Student: The target is a PITH domain-containing protein from Embryophyta: MGSCLHQHDCEEYECAGDWSLYKNIDITGVTALNETVEGSAKSVFKPWEQRSDLSTVLASNDDDAELIVFIPFTTDVKIKSICVVGGVDGHSPSKMRAFLNRDDIDFSQANDLTPVQEWELAENIRGELEYPTKYAKFQGVASLTLHFPSNFGADATHVHYIGLRGEATQMKRDAIANTVYEAMPNPSEHKYTKLFTCLI

The starting antibody Fv, numbered sequentially along each chain, is: VH: DVQLQESGPSLVKPSQTLSLTCSVTGDSVSGNRWSWIRKFPGNRLEYMGYVLVRDRTYYNPSLKSRISITRDTSKNQYYLDLNSVTTEDTATYYCANDQTFYWGQGTLVTVSA VL: DIVLTQSPATLSVTPGNSVSLSCRASQSVDEALHWYQQKSHESPRLLIKYADELESGIPSRFRGRGRGTRFRLSINSVETEDFGMYFCQQTGDKQPTFGGGTKLEIK

Structure prediction before any mutation:
Amino acid sequence: MGSCLHQHDCEEYECAGDWSLYKNIDITGVTALNETVEGSAKSVFKPWEQRSDLSTVLASNDDDAELIVFIPFTTDVKIKSICVVGGVDGHSPSKMRAFLNRDDIDFSQANDLTPVQEWELAENIRGELEYPTKYAKFQGVASLTLHFPSNFGADATHVHYIGLRGEATQMKRDAIANTVYEAMPNPSEHKYTKLFTCLI
Amino acid sequence: DVQLQESGPSLVKPSQTLSLTCSVTGDSVSGNRWSWIRKFPGNRLEYMGYVLVRDRTYYNPSLKSRISITRDTSKNQYYLDLNSVTTEDTATYYCANDQTFYWGQGTLVTVSA
Amino acid sequence: DIVLTQSPATLSVTPGNSVSLSCRASQSVDEALHWYQQKSHESPRLLIKYADELESGIPSRFRGRGRGTRFRLSINSVETEDFGMYFCQQTGDKQPTFGGGTKLEIK
């Protein structure tokens, strides 16, 4: 039921439909390193409903599985989960490493710096898995950099969809409104969860 | 090895603008989140605001009409401007990065006639 | 604003004894709660980040725990260098806030 379709703050037990951060992504500022087709990284940020649409792809160059994707936001966000849909036949990324609030991450820095979090990914071809964040560390995010260092054995890495769920702030510079938002994450680093445990 | 150092006047008259500089070494102010925090007499800490990538800012609502936080990536510095100060703005001012938990040494600013 | 209430305001202890300091949040901050030590005329020194992660270089006698609204900082076998002010800070909201502090002093 769509009982939580309000644009104002939701209480605990947030509705799934209002958790998408897609509209908060500054698409024109999205970039990637090692993409075969210039600008293709922008095409993987699309509505949740289109996550199974494989007609667009962010692909790494042949014989180089590594990708870095820079994701700026239009406002500060809190990120609860990440969904990545990868390619078939081993083209899916196998590991994901996250860096926050930086626009200077290249491959050398990604390998030298400690990520805020990293995940061992499954082949999420149907977009059914969402990877929880350590939510306390994913607060006040103006940009997210995702490093995909490896895949499941193909010559290149393919990404078709990147979805982010969480909360965004609409606070203006001179706004009076305070933010009062809570999150209740309990995921392990490798556990998969549906963000709304009440569906069980 | 990140270091933050505050600089600016130690005395400001009421109604003037308090202007402070934070010089950063060991990291770039073009990335990360760069904050100003102050400590009042009596040990109360107040988070004033920050500047982020792409020059986005957040300001404490209690200061919203008076505060500006900016940066200059060529000098690797960021700044606090607090307008229309009163004696109640007397405090030790810290620059800080609360994502990496580095703090400056602090600078005492006294507002008095 | 999320209010952090620290208790007790002052805690007197003989070196060698153990203590526990409390920080209570008016709303859940999940694990986004950090502990600092501040001695006179010094900047805050991070001890514990994200409720229970010990900062590099901090002695293992310091331990944090908690989630949601209730947090504690424990110091096993207090040493003379441990006396000073202790503050909690939350970053689970766009408006970070600090507690009022606990003064740890020699008995």

Tutor: All structures and binding outcomes here are computed predictions, not measurements.

Student: What happens with H:Q99N and L:A32N/E53D/K94L?

Tutor: The variant comes out far behind the starting design in the prediction. Originally, H:Q99 hydrogen-bonds to N101, L:A32 rests against A136, L:E53 forms a salt bridge with K137, and L:K94 touches T169. Unprefixed residues are the target's. The shorter H:N99 and L:D53 may not reach their partners, but no reliable pose emerges to show which substitution matters.

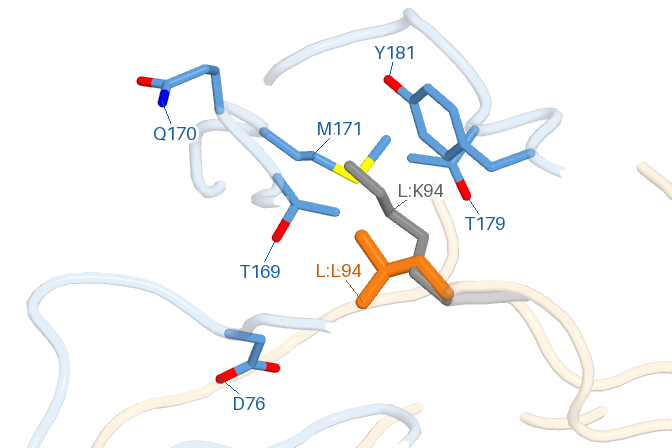
L:K94L laid onto the earlier pose near T169, Q170 and M171, with the old side chain gray, the new one orange and target residues blue. Only one of the repeated predictions is pictured each time, with dashes for its possible hydrogen bonds; a bond that most other predictions lack is treated as absent in the text.

Student: How about H:L52F/T57K/Y58D with L:S28A?

Tutor: This is predicted to be very harmful. In CDR-H2, H:L52 lies against A142 and H:Y58 against M171, while the other two positions lack steady contacts. Added bulk at H:52 or losing the ring at H:58 could be responsible, though the new placement is uncertain.

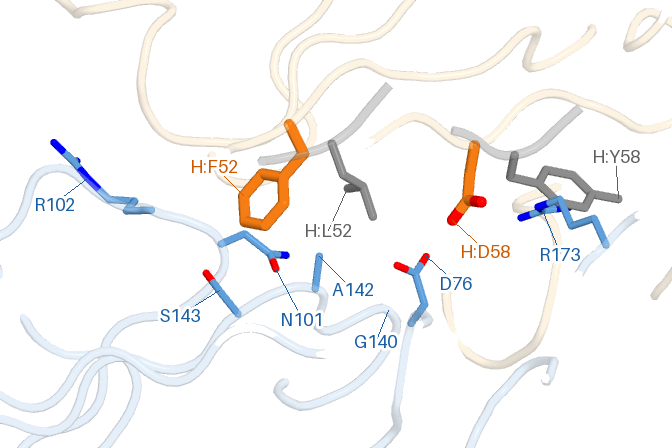
H:L52F and H:Y58D with target residues including D76, N101 and A142.

Student: And L:D30E alone?

Tutor: It falls behind in the prediction. L:D30, in CDR-L1, only grazes Y135 and A136, yet lengthening it leaves the pose unsettled. Those faint contacts don't explain the loss.

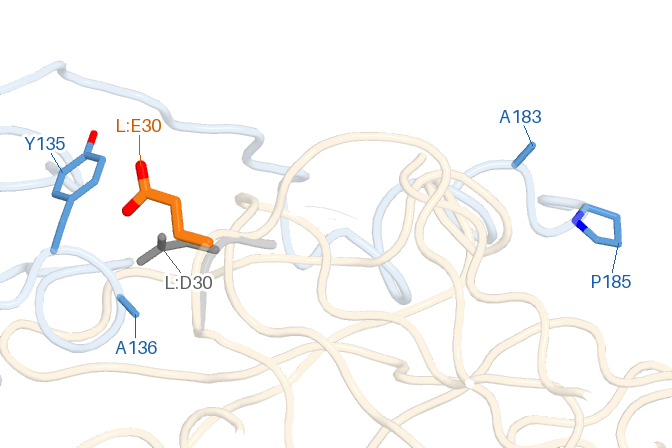
L:D30E near Y135 and A136.

Student: What does H:V53N do?

Tutor: It is predicted to be harmless, with no real gain. The valine sits against N101 and A142, whereas the polar asparagine merely brushes A142 and S143. The pose shifts and H:R54 leaves P72. The starting design remains the current lead.

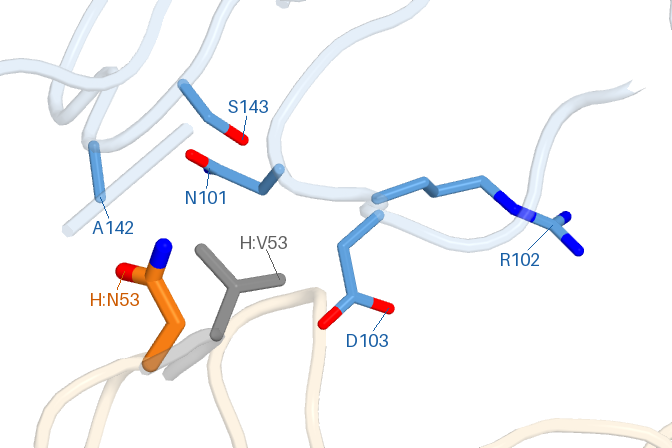
H:V53N near N101, A142 and S143.

Student: What about H:N32S with L:S28R/D30W/Y50W?

Tutor: The prediction puts it far behind, without a dependable pose. In the current lead, H:N32 makes a backbone-to-backbone hydrogen bond with N101, and L:Y50 in CDR-L2 covers A136 and K137. Two tryptophans may crowd that helical patch, but neither is tested alone.

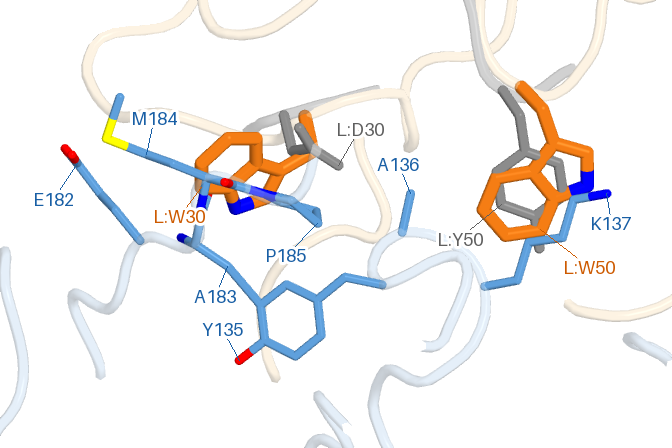
L:D30W and L:Y50W laid onto the earlier pose near Y135, A136 and K137.

Student: How does L:A32I fare?

Tutor: It is predicted to be very harmful by itself. Alanine's methyl group fits against A136, and with isoleucine the complex has no convincing arrangement. I infer that there is little room for a larger, branched side chain.

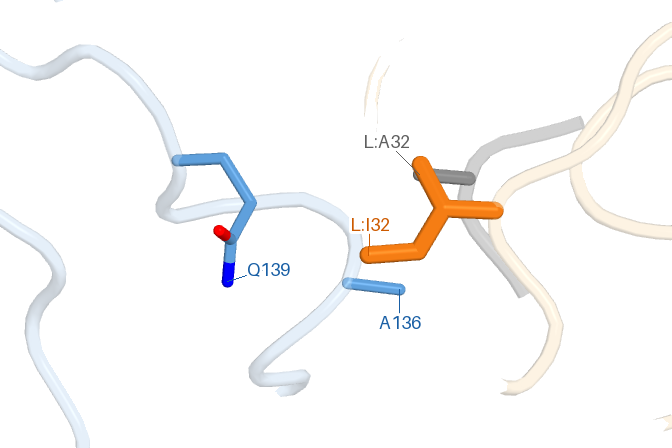
L:A32I beside A136 and Q139.

Student: And H:T57S with L:E53D?

Tutor: The pair comes out far behind in the prediction, with its placement unresolved. H:T57 has no steady target contact, so suspicion falls on shortening L:E53, which could pull its charge away from K137. That substitution isn't isolated, however.

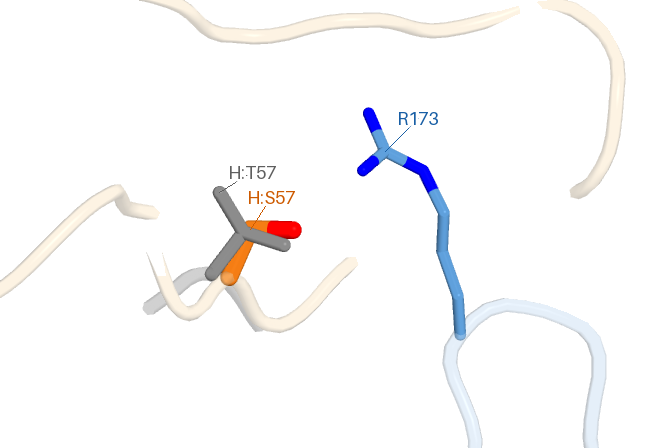
H:T57S laid onto the earlier pose near R173.

Student: What comes of H:Y59S with L:D30T/E53Q/K94D?

Tutor: The set is predicted to be harmful and yields no trustworthy pose. H:Y59 has no regular partner, and L:D30 hardly has one. Glutamine removes the charge that pairs with K137, while aspartate shortens and reverses the charge of the side chain touching T169. Either might contribute.

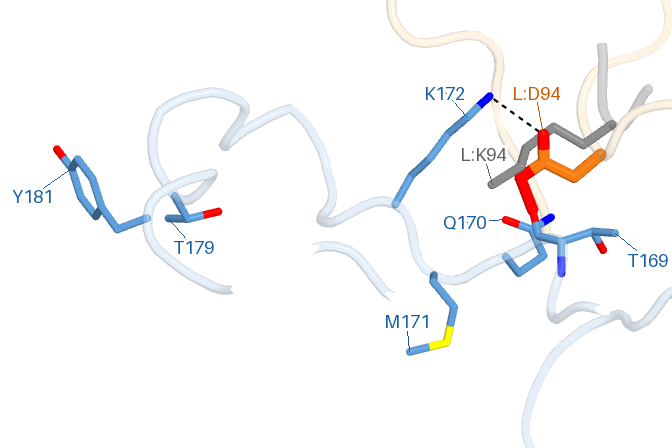
L:K94D near T169, Q170 and M171.

Student: What about L:T91N/G92T, in CDR-L3?

Tutor: That trial lands far behind in the prediction. L:T91 skims Q139, and the backbone of L:G92 hydrogen-bonds to K78. Branched threonine could restrict a loop shape that glycine allows, but the variant's pose is too uncertain to say.

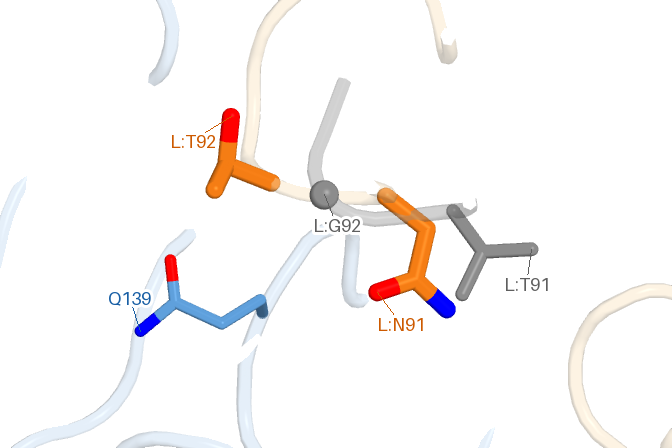
L:T91N and L:G92T near Q139.

Student: And L:E31S/A32I?

Tutor: These are predicted to be very harmful, again with no settled pose. L:E31 has only a glancing contact with A136. Trimming it doesn't rescue the isoleucine, which fits the idea of crowding at L:32.

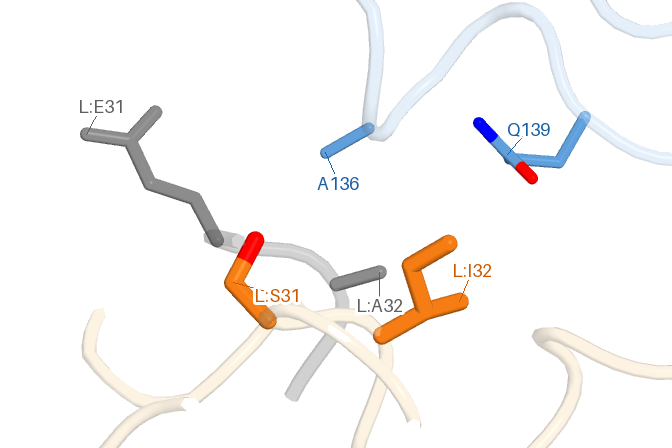
L:E31S and L:A32I near A136 and Q139.

Student: What happens with H:S30R/N32G, in CDR-H1?

Tutor: The pair comes out far ahead in the prediction and becomes the current lead. Serine hardly reaches D103, but the long, positive arginine forms a salt bridge with it, hydrogen-bonds to its backbone and lies against D104. Glycine keeps the bond to N101, which needs only backbone atoms. The pose shifts, bringing H:L52 against N101 and H:R56 against T75. Arginine's match to this acidic loop is a plausible cause, though glycine may contribute.

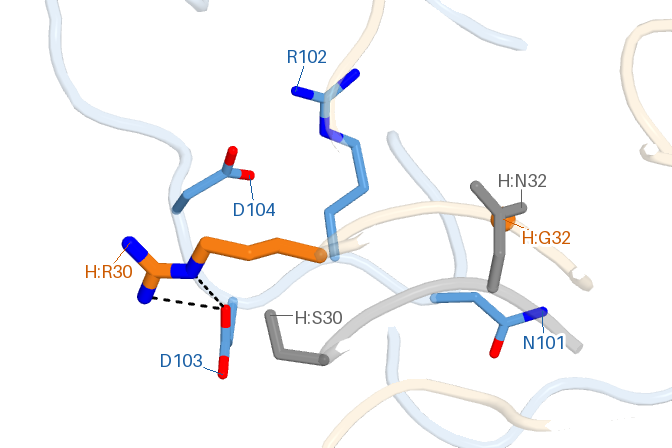
H:S30R and H:N32G beside N101, R102, D103 and D104.

Student: How does H:V53N do on this background?

Tutor: Here it is predicted to be harmful. Valine now contacts N101, R102, D103 and A142. Asparagine keeps N101 and gains a hydrogen bond to S143, but the pose moves, separating L:G92 from K78 and L:K94 from T169. The local bond may not repay those losses.

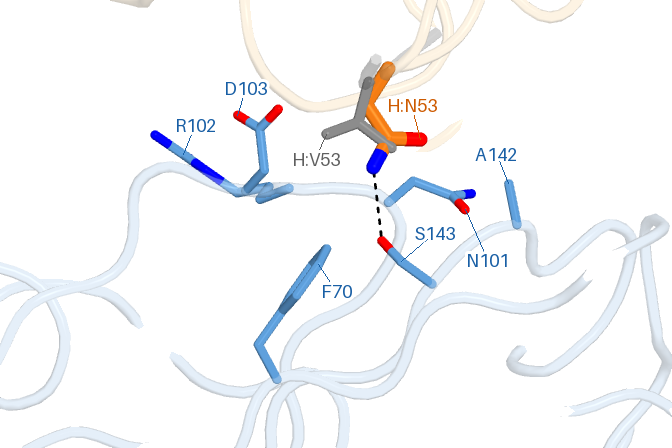
H:V53N among N101, R102, D103, A142 and S143.

Student: What about H:R33D/Y50M with L:Y50D/K94L?

Tutor: The prediction leaves it far behind, with no credible pose. H:R33 only grazes Q139 and G140, and L:K94 touches T169. The tyrosines seem likelier causes: methionine lacks the hydroxyl that H:Y50 offers D76, and aspartate lacks the ring that L:Y50 lays over A136 and K137.

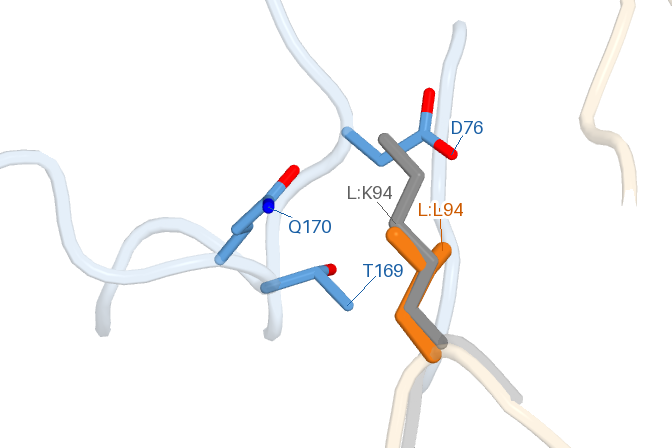
L:K94L laid onto the earlier pose near D76, T169 and Q170.

Student: And H:R30K?

Tutor: It comes out behind in the prediction. Lysine only brushes D103, losing arginine's salt bridge, backbone hydrogen bond and contact with D104. The pose shifts and H:V53 leaves A142. Charge alone seems insufficient, so arginine's reach and broad hydrogen-bonding tip probably matter.

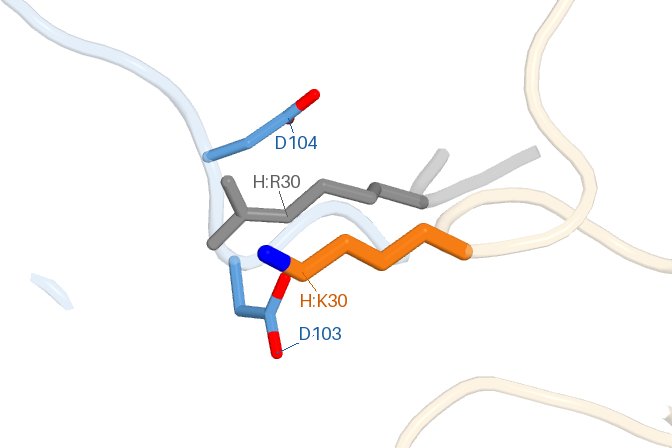
H:R30K beside D103 and D104.

Student: What does H:L52N do?

Tutor: It is predicted to be very helpful and becomes the current lead. Leucine rests against N101, whereas the similarly sized asparagine hydrogen-bonds to D76, suggesting that this spot suits a polar donor. As the pose adjusts, H:R30 settles against D103, H:Q99 against N101, and H:R54 against A142, which H:V53 leaves.

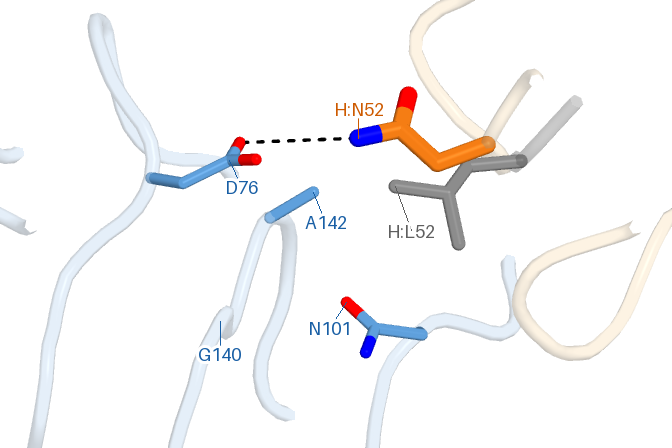
H:L52N near D76, N101 and A142.

Student: How about H:R33V/V53N with L:G92S/K94L?

Tutor: The combination comes out ahead in the prediction and is carried forward. H:N53 gives up valine's contacts with R102 and D103, but hydrogen-bonds to S143 and the backbone of N101. L:L94 lies against T169 and M171, a good match for a hydrophobic side chain, where lysine had only been skimming Q170. H:33 and L:92 make faint contacts both before and after.

The pose shifts at some cost: H:D27 loses a salt bridge with R102, and H:R30 loses D104 and its bond to the backbone of D103. No substitution can take sole credit, especially as H:V53N alone gave no predicted gain on earlier backgrounds.

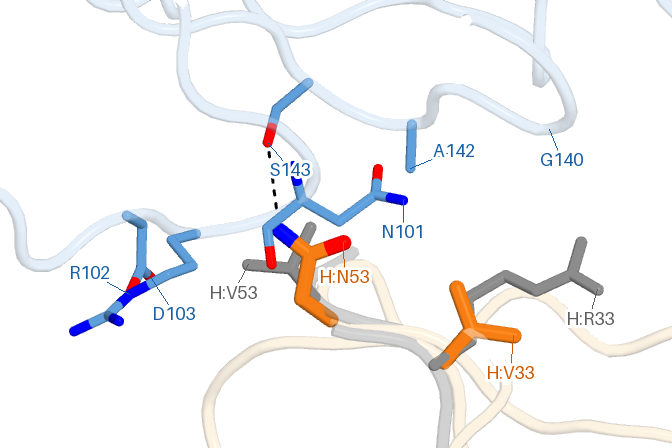
H:V53N and H:R33V near N101, G140 and S143.

Student: And H:N53S with L:Y50T?

Tutor: This is predicted to be very harmful. Serine loses the hydrogen bonds to N101 and S143, while threonine keeps K137 but loses A136. L:S92 gains a backbone hydrogen bond to K78, apparently too little to compensate. Both replacements may be too short, but their effects can't be separated.

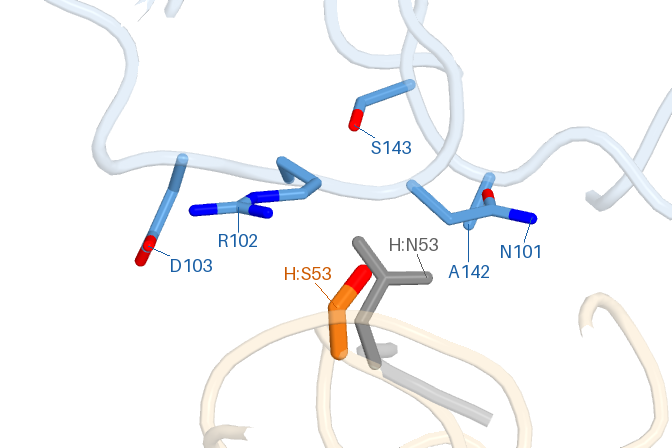
H:N53S near N101, A142 and S143.

Student: Which design is best overall?

Tutor: The one carrying H:S30R/N32G/R33V/L52N/V53N and L:G92S/K94L. It comes out far ahead of the start in the prediction, with a confidently modelled interface: VH: DVQLQESGPSLVKPSQTLSLTCSVTGDSVRGGVWSWIRKFPGNRLEYMGYVNNRDRTYYNPSLKSRISITRDTSKNQYYLDLNSVTTEDTATYYCANDQTFYWGQGTLVTVSA VL: DIVLTQSPATLSVTPGNSVSLSCRASQSVDEALHWYQQKSHESPRLLIKYADELESGIPSRFRGRGRGTRFRLSINSVETEDFGMYFCQQTSDLQPTFGGGTKLEIK

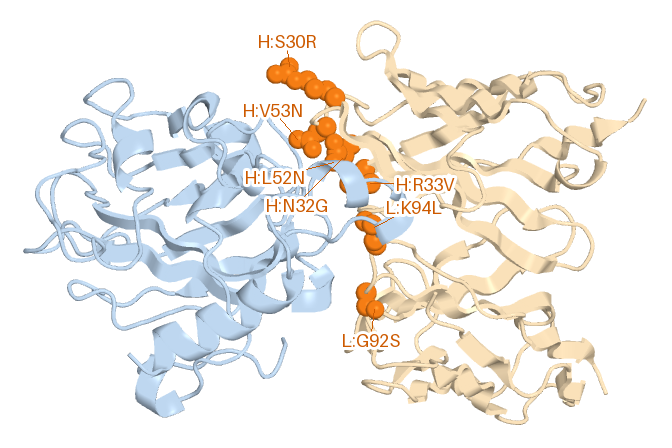
The final complex, with the target pale blue, the binder pale orange and side chains that differ from the start as orange spheres.

Student: So what does this target want from a binder?

Tutor: The predictions favor heavy-chain donors and positive charges facing its polar loops. That means arginine at H:30 for D103 and asparagine at H:52 for D76, the choices best supported by single substitutions. H:Y50 and H:R56 also engage D76, and H:R54 pairs with D26. N101 is held by H:Q99, the backbone of H:G32, and H:N53, whose value seems to depend on its surroundings.

On the light chain, they favor a small L:A32 against A136, an aromatic L:Y50 over A136 and K137, and L:E53 reaching K137. A hydrophobic L:L94 fits T169 and M171, though it is never tested alone.

They disfavor lysine at H:30, isoleucine at L:32 and glutamate at L:30. With less certainty, they also argue against replacing either chain's Y50, or shortening or neutralizing L:E53.